# Fitting a helical minibinder to a PemK-like protein

How can a small helical protein cover an oily patch while also satisfying the charges around it? This site on a PemK-like protein mixes leucines, isoleucines and aromatic rings with glutamate, asparagine and lysine. Nonpolar groups tend to favor burial, whereas polar groups need partners to replace the water they lose.

Target sequence: MMEFNIFDILYVKTNVNTSARSHVQQIERPVVIIQNDSGNKFAPTLIVMCLTSKIKKVEQPTHEVIKASKSNGLKCDSMVLGEQIFTIDKRDVVEKWGNIDNEEDRLLVEKCFLANLYGKKKIRVEELA

Starting binder: SLKEEKAAEFYRRLDAMPNPTILQMIALFHSAKREVLAAGGTDEEVDELAEVVAKRILAHMRS

Backbone model:
Amino acid sequence: MMEFNIFDILYVKTNVNTSARSHVQQIERPVVIIQNDSGNKFAPTLIVMCLTSKIKKVEQPTHEVIKASKSNGLKCDSMVLGEQIFTIDKRDVVEKWGNIDNEEDRLLVEKCFLANLYGKKKIRVEELA
Amino acid sequence: SLKEEKAAEFYRRLDAMPNPTILQMIALFHSAKREVLAAGGTDEEVDELAEVVAKRILAHMRS
């Protein structure tokens, strides 16, 4: 059984089939887990944010670049898309690539998620702790 | 005022949740945001609510 921890980088595939004559819509991409480990252990689902190798609009508060490393398993430097939050079924996980294991990058991931809550204020995650 | 009453209700409800999930905290925040804005609140006043829930979500993510 694959174990899931917060900050895991996973590759996922989610298929949507709307009818016998419709096209199949597929979400295939790396994601980062933002659900705590109690939820990761006991829930049938995971809460994730998407990543992309198309690094654009880096000034958006929900966007931060994570450099590829051996520990996180990213194939190339990737941008977190904090505005793209999904609940996915664990069965849609293709493989685990790694984990973001350093504090600086974890703060960037937390910032991307929490930035969704604010309208005007610029978030400073370290001041929230 | 009505906006202050709605903000106070949010704080009370958030404090009353013994073990909320991230989704429950987000839902409570968005409900409070709608009510505070409808009662004449500002984006800055909503950001004050956002900061409170962000601290709770961060603590949850780190537990």

Every structure here, like every reported gain or loss, is a computational estimate rather than a measurement. Swaps always refer to the 63-residue binder, and each variant is compared with the parent sequence, the best design up to that point.

## Helix 2 and the loop before it

What does p.Pro18Glu + p.Gln24Glu + p.Leu37Phe do, changing the loop and two positions in helix 2?

Result: The variant ranks higher and becomes the parent sequence. None of these positions holds a steady contact with the target before or after, so contacts do not explain the gain.

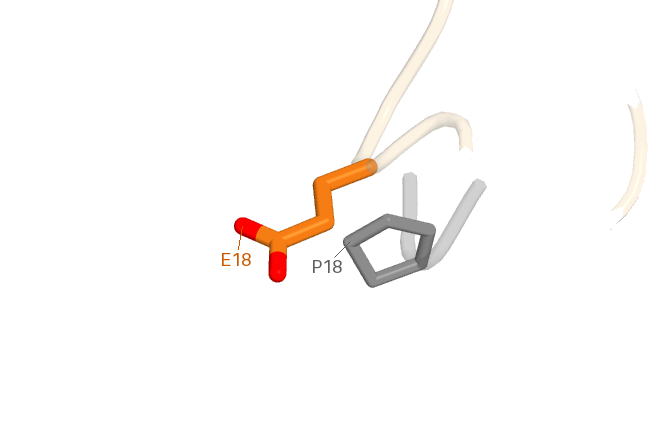
The p.Pro18Glu swap has no target residue near enough to draw; close-ups show old side chains in gray, new ones in orange and target residues in blue. Dashes in these pictures mark polar contacts in a single prediction; the text goes by what most predictions agree on, which may be fewer bonds.

## Helix 3 and its neighbors

Can helix 3 take the larger side chains of p.Val53Tyr + p.Ala54Ile?

Result: Predicted affinity falls sharply, and the parent sequence stays. There, Val53 rests against target Leu117 and Ala54 against target Tyr118. The variant cannot be placed reliably, perhaps because the added bulk crowds this closely packed face.

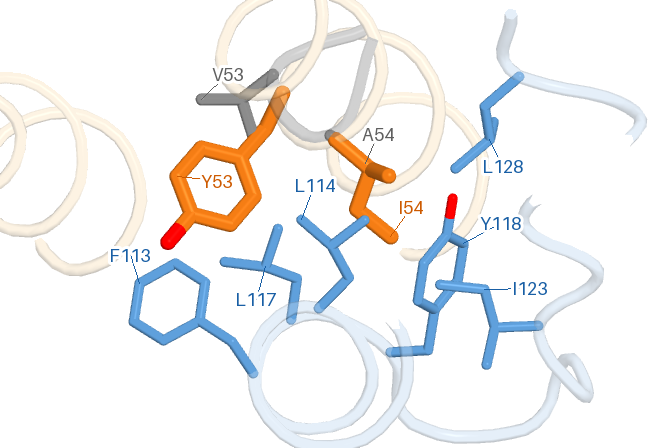
The p.Ala54Ile + p.Val53Tyr swaps are overlaid on the parent pose near target Phe113, Leu114, Leu117 and Tyr118.

How does p.Leu58Asn + p.His60Arg fare near the end of helix 3?

Result: It is far inferior by the score and is dropped, with no dependable binding geometry. Leu58 normally nestles among target Glu110, Leu114, Val125, Leu128 and Ala129, a largely nonpolar setting that probably suits asparagine poorly. Arginine may also disturb the fit of His60, whose backbone hydrogen-bonds to target Asn36.

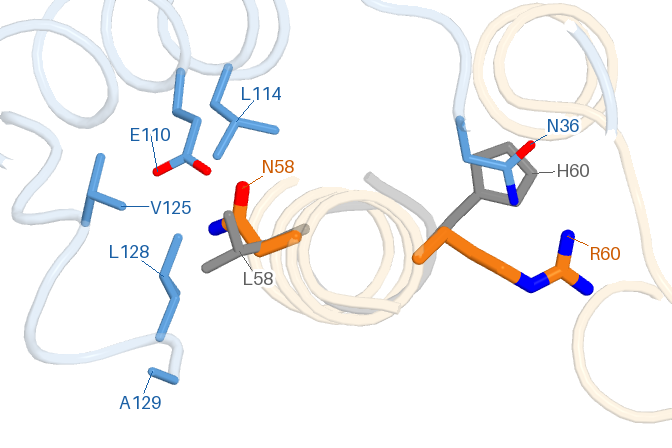
The p.Leu58Asn + p.His60Arg swaps sit on the parent pose beside target Asn36, Glu110, Leu114 and Leu128.

What about p.Leu23Tyr + p.Ala50Pro + p.Arg62Ala, spanning helices 2 and 3?

Result: The variant is much less likely to bind, by the model, and is discarded. Its placement is uncertain. In the parent, Leu23 touches target Ile47, Ala50 meets target Leu117 and Tyr118, and Arg62 forms a salt bridge with target Glu110. Alanine cannot make that bridge, and a mid-helix proline may distort the backbone.

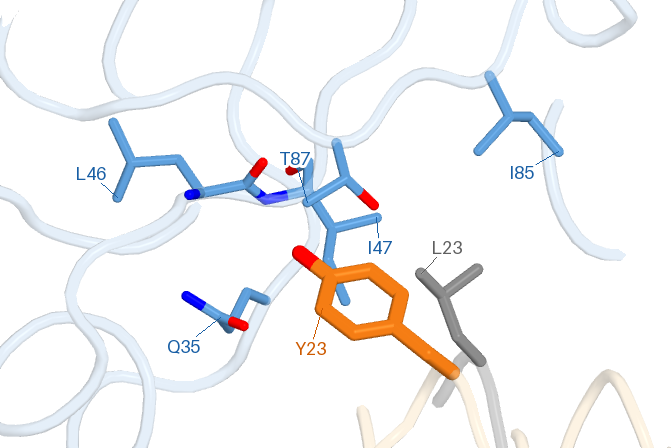
The p.Leu23Tyr swap is superimposed on the parent pose near target Ile47, Ile85 and Thr87.

Does p.Asp47Glu + p.Val53Leu + p.Ala54Gly, three modest changes in helix 3, make a difference?

Result: It ranks far lower, so the parent remains. No convincing complex emerges. Asp47 hydrogen-bonds to the backbone of target Gly119, Lys120 and Lys121, an arrangement that longer glutamate may not reproduce. Leucine could crowd target Leu117, while glycine gives up the methyl against target Tyr118 and tends to loosen helices.

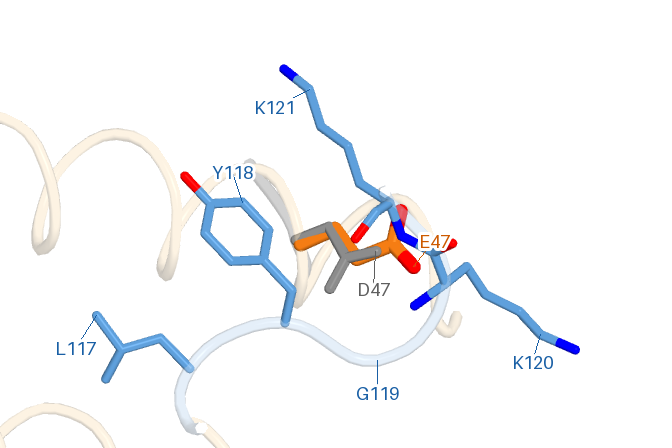
The p.Asp47Glu swap appears on the parent pose alongside target Tyr118, Gly119, Lys120 and Lys121.

What follows from p.Phe29Lys + p.Asp47Glu + p.Ala50Ser + p.Leu58Arg?

Result: The variant is predicted to bind much more weakly and is set aside, lacking a trustworthy pose. Phe29 and Ala50 both cover target Leu117 in the parent, and Leu58 lies against target Leu114. Putting charged or polar groups at all three plausibly spoils that packing, though the swap at 47 may contribute.

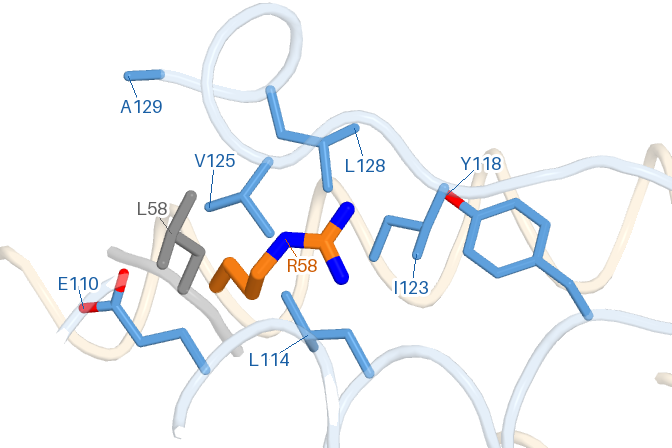
The p.Leu58Arg swap is laid over the parent pose among target Glu110, Leu114, Val125 and Leu128.

And p.Val53His + p.Ser63Leu, in helix 3 and at the chain's end?

Result: By the score it is greatly inferior, and it goes no further. Its position on the target is unresolved. Histidine is bulkier and more polar than the valine touching target Leu117, and leucine lacks the hydroxyl of Ser63, which hydrogen-bonds to target Asn36. Either could matter.

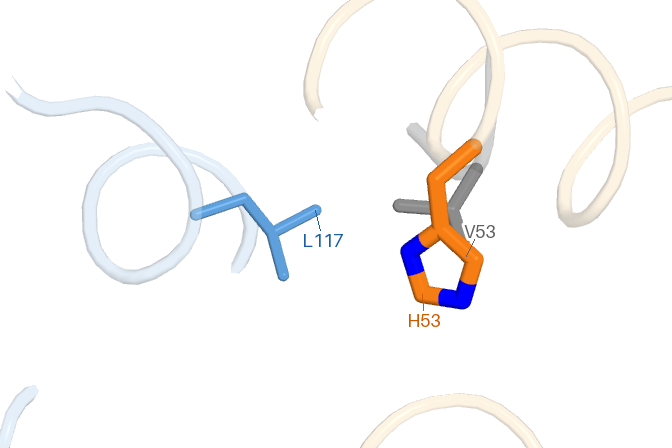
The p.Val53His swap is shown on the parent pose next to target Leu117.

## The two ends of helix 3 and the face of helix 2

How does the binder respond to p.Leu23Lys + p.Asp43Trp + p.Glu44Asp + p.Met61Trp?

Result: Predicted affinity drops steeply, and the parent is kept. No reliable arrangement is found. Glu44 has no steady target contact, but the other swaps remove the Asp43 salt bridge to target Lys120, put a charge where Leu23 meets target Ile47, and bring a large ring where Met61 fits against target Ile6, Ile34 and Glu110.

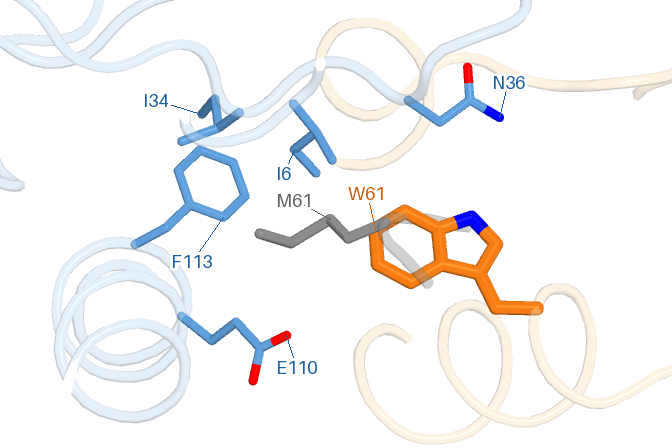
The p.Met61Trp swap is overlaid on the parent pose near target Ile6, Ile34, Glu110 and Phe113.

Where does p.Ile22Gly + p.Val46Leu + p.Ala50Ser + p.Ala54Glu land?

Result: It lands far lower in the ranking and is not kept. The model cannot settle its placement. Glycine removes the side chain that touches target Phe113, and both alanines facing target Tyr118 turn polar; Val46 has no lasting target contact. No single swap can be blamed.

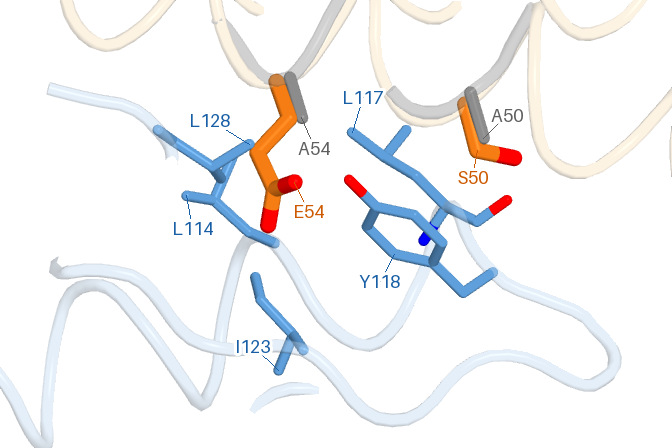
The p.Ala54Glu + p.Ala50Ser swaps sit on the parent pose beside target Leu114, Leu117 and Tyr118.

What happens when p.Phe29Val + p.Met61Phe removes a ring from helix 2 and adds one to helix 3?

Result: By the model, binding becomes much less likely, with no secure pose, so the parent stands. Valine may fall short of target Leu117, which Phe29 reaches. Rigid phenylalanine may fit target Ile6 and Ile34 less well than flexible methionine does.

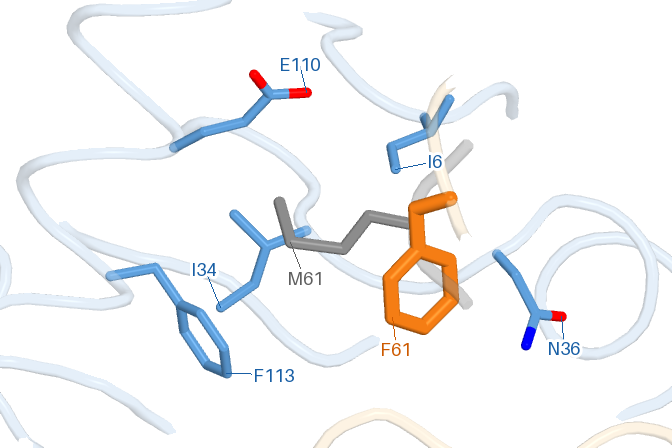
The p.Met61Phe swap is shown with target Ile6, Ile34, Asn36, Glu110 and Phe113.

How does p.Lys55Leu + p.Ile57Val + p.Ser63Asp compare?

Result: Much weaker binding is predicted, and the variant is left behind without a credible docked structure. In the parent, Lys55 leans on target Leu128, Ile57 on target Phe113 and Leu114, and Ser63 bonds to target Asn36. Valine's shorter reach could leave a gap, though the other swaps cloud that reading.

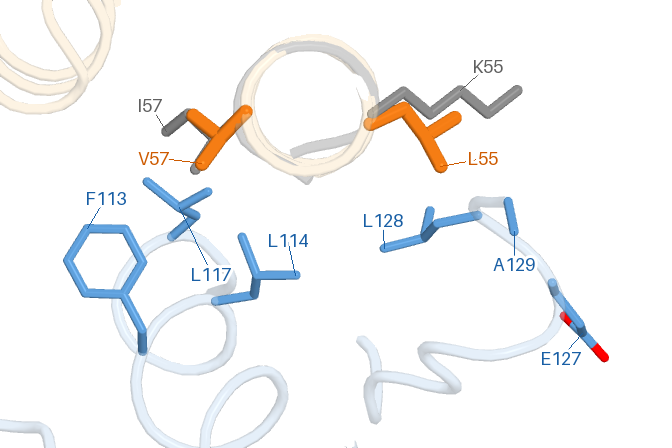
The p.Ile57Val + p.Lys55Leu swaps are superimposed on the parent pose near target Phe113, Leu114 and Leu128.

What if p.Asp43Leu + p.Lys55Asp rearranges the charges along helix 3?

Result: The variant ranks far below the parent, which is retained. Its binding mode is unclear. Leucine cannot pair with target Lys120 as Asp43 does, and short aspartate probably cannot replace the lysine's hydrocarbon stretch against target Leu128.

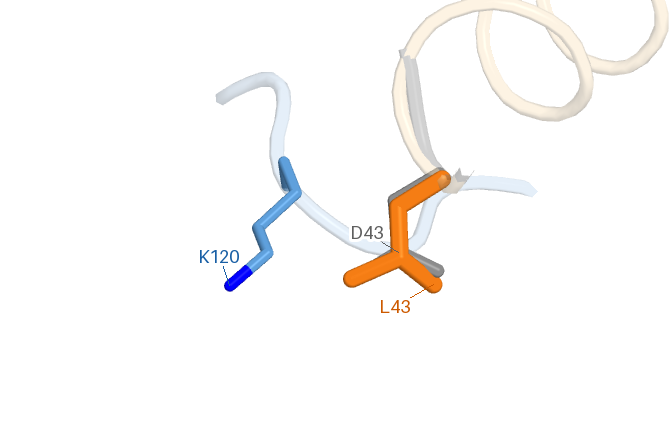
The p.Asp43Leu swap appears on the parent pose beside target Lys120.

## Around target Phe113 and Tyr118

Does side-chain branching matter in p.Ile26Leu + p.Ile57Leu, one swap in each of helices 2 and 3?

Result: Predicted affinity rises sharply, and this becomes the parent sequence. Leu26 keeps the contact with target Phe113. Leu57 retains target Phe113 and Leu114 while adding Leu117, and the binder's Met61 now reaches target Phe113 too. Leucine's shape and greater comfort in a helix may improve packing, but the swaps' contributions cannot be separated.

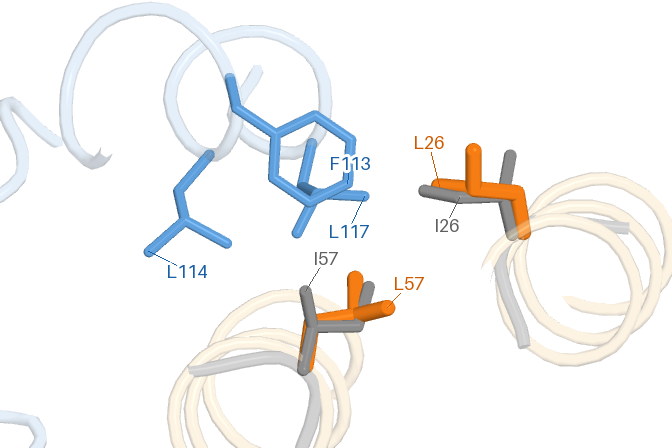
The p.Ile57Leu + p.Ile26Leu swaps are shown with target Phe113, Leu114 and Leu117.

What comes of p.Glu51Leu + p.Leu57Lys, both in helix 3?

Result: It is far inferior by the score and is abandoned, with no firm placement. Glu51 ordinarily lies against target Tyr118 and Leu128 and pairs with target Lys121. That salt bridge becomes impossible, and lysine at 57 would probably bury a charge among target Phe113, Leu114 and Leu117.

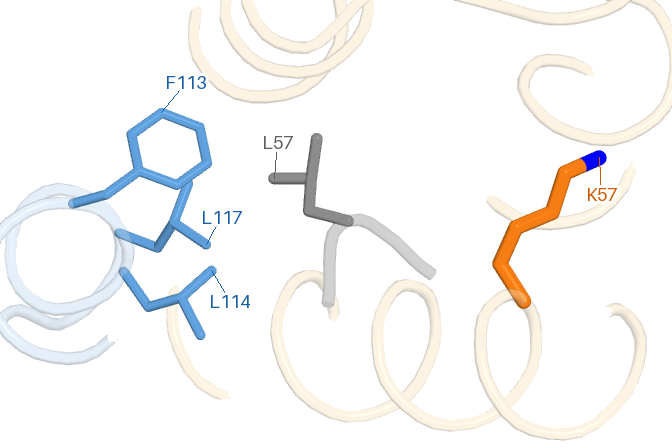
The p.Leu57Lys swap is laid over the parent pose among target Phe113, Leu114 and Leu117.

How about p.Ile22Val + p.Glu51Lys + p.Arg62Leu?

Result: The model rates binding as far less likely, so the parent continues. No dependable complex forms. The swaps remove the charge partners of target Lys121 and Glu110, and Lys51 might repel the former. Valine also trims the side chain touching target Ile34 and Phe113.

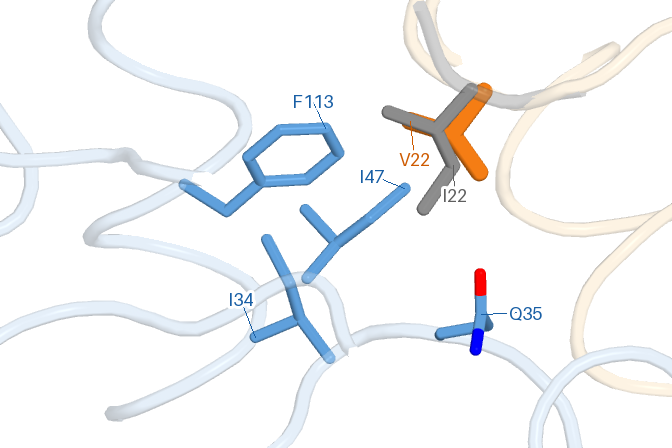
The p.Ile22Val swap sits on the parent pose near target Ile34, Gln35, Ile47 and Phe113.

What does p.Ile22Pro + p.His30Gln + p.Ala54Glu + p.Leu57Ile bring to helices 2 and 3?

Result: The variant is predicted to bind more tightly and takes over as the parent sequence. Glu54 rests on target Leu114 and hydrogen-bonds to target Tyr118, where alanine only packed. Pro22 keeps target Phe113 but loses Ile34; proline is often tolerated near a helix's start. Ile57 keeps leucine's partners, and Gln30 newly grazes target Asn116.

Elsewhere, Thr21, Leu23 and Leu26 gain contacts with target Ile47, Ile85 and Asn116 respectively, while Asp47 loses its bonds to the target backbone. Glu54 also appeared in a much lower-ranked variant, so its value may depend on the accompanying swaps.

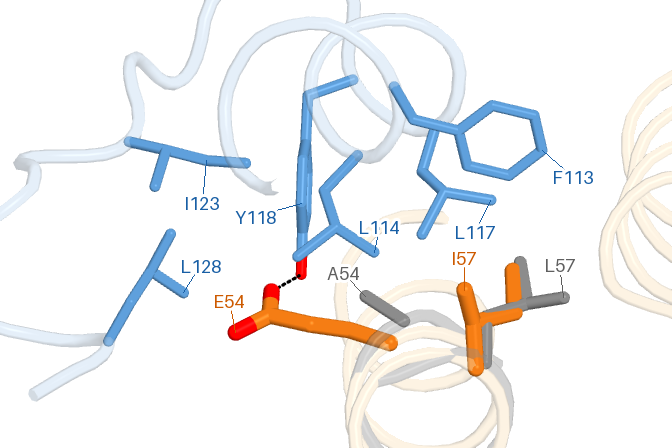
The p.Leu57Ile + p.Ala54Glu swaps are shown with target Phe113, Leu114, Leu117 and Tyr118.

## Along helix 3 and across to the loop

How does helix 3 handle p.Ala50Leu + p.His60Asn?

Result: Its rank falls a long way, and the parent holds. The variant has no well-defined pose. Leucine may be too large for the spot Ala50 occupies against target Leu117 and Tyr118, and asparagine may not match the fit of His60 against target Gln35 and Asn36.

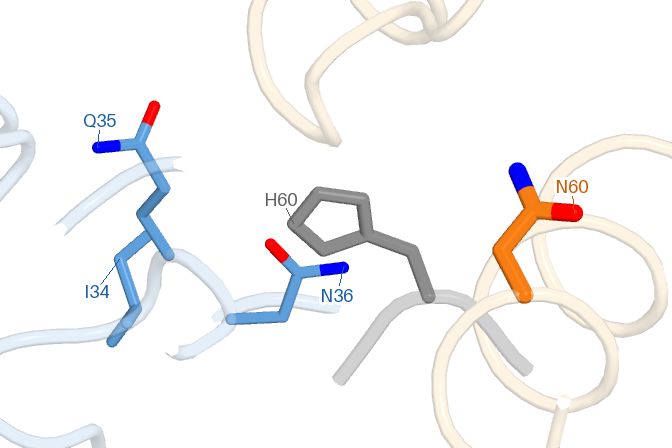
The p.His60Asn swap is overlaid on the parent pose beside target Ile34, Gln35 and Asn36.

What is the effect of p.Thr21Ser + p.Leu26Ile + p.Asp47Glu + p.Glu51Ala?

Result: Predicted affinity falls greatly, and the swaps are not adopted. Positions 47 and 51 lose steady contact with the target, giving up Tyr118 and the Glu51 salt bridge to target Lys121. Ser21 only brushes target Gln35 and Ile47. Ile26 adds target Leu117 and Leu58 gains target Leu114, but Ala50 and Ile57 let go of target Leu117, and His60 of target Gln35. The losses around target Tyr118 and Leu117 plausibly outweigh the gains.

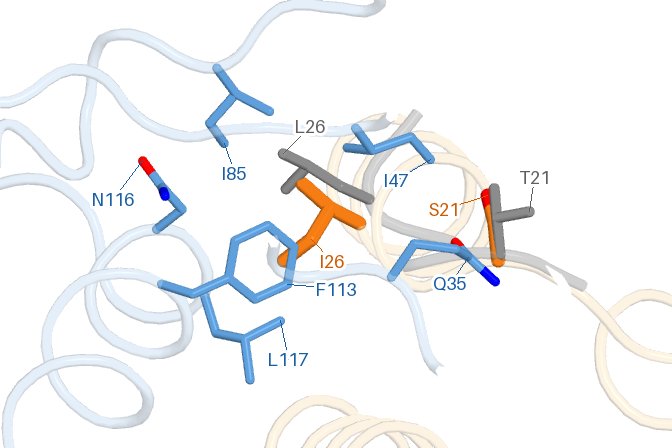
The p.Leu26Ile + p.Thr21Ser swaps are shown with target Ile47, Phe113, Asn116 and Leu117.

What does p.Glu51Met + p.Glu54Val + p.Ser63His do to helix 3 and the tail?

Result: By the score it is much inferior, and the parent is unchanged. Placement is again uncertain. Neither methionine nor valine can reproduce the glutamates' side-chain bonds to target Lys121 and Tyr118, and histidine may disrupt the link from position 63 to target Asn36.

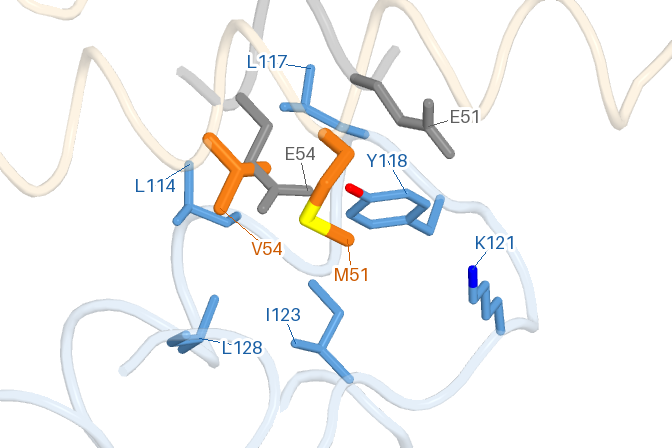
The p.Glu54Val + p.Glu51Met swaps are shown with target Leu114, Tyr118 and Lys121.

## The whole interface

The best design is the variant made by p.Ile22Pro + p.His30Gln + p.Ala54Glu + p.Leu57Ile, which also inherits Glu18, Glu24, Leu26 and Phe37. It ranks far above the start, and its interface is predicted with confidence.

Final binder: SLKEEKAAEFYRRLDAMENPTPLEMLALFQSAKREVFAAGGTDEEVDELAEVVEKRILAHMRS

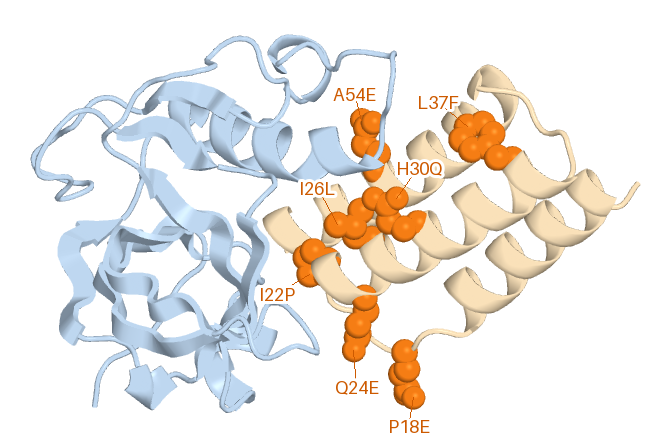
The final complex shows the target in pale blue, the binder in pale orange and side chains that differ from the start as orange spheres.

So what does this target want? The predictions favor a nonpolar center over target Phe113, Leu114 and Leu117: proline or isoleucine at binder position 22, leucine at 26, phenylalanine at 29, and isoleucine or leucine at 57, with compact Ala50 and Val53 alongside. Leu23 covers target Ile47 and Ile85, flexible Met61 meets target Ile6 and Ile34, and Leu58 packs against target Glu110.

Around that center, they favor matched polar partners: Asp43 for target Lys120, Glu51 for target Lys121, Arg62 for target Glu110, and His60 and Ser63 for target Asn36. Short Asp47 lies against target Tyr118, to which Glu54 can hydrogen-bond.

They disfavor charges at 23, 29, 57 and 58, larger side chains at 50, 53 and 61, proline in the middle of helix 3, and loss of the salt bridges. Since every variant combines swaps, these preferences are inferences from combinations.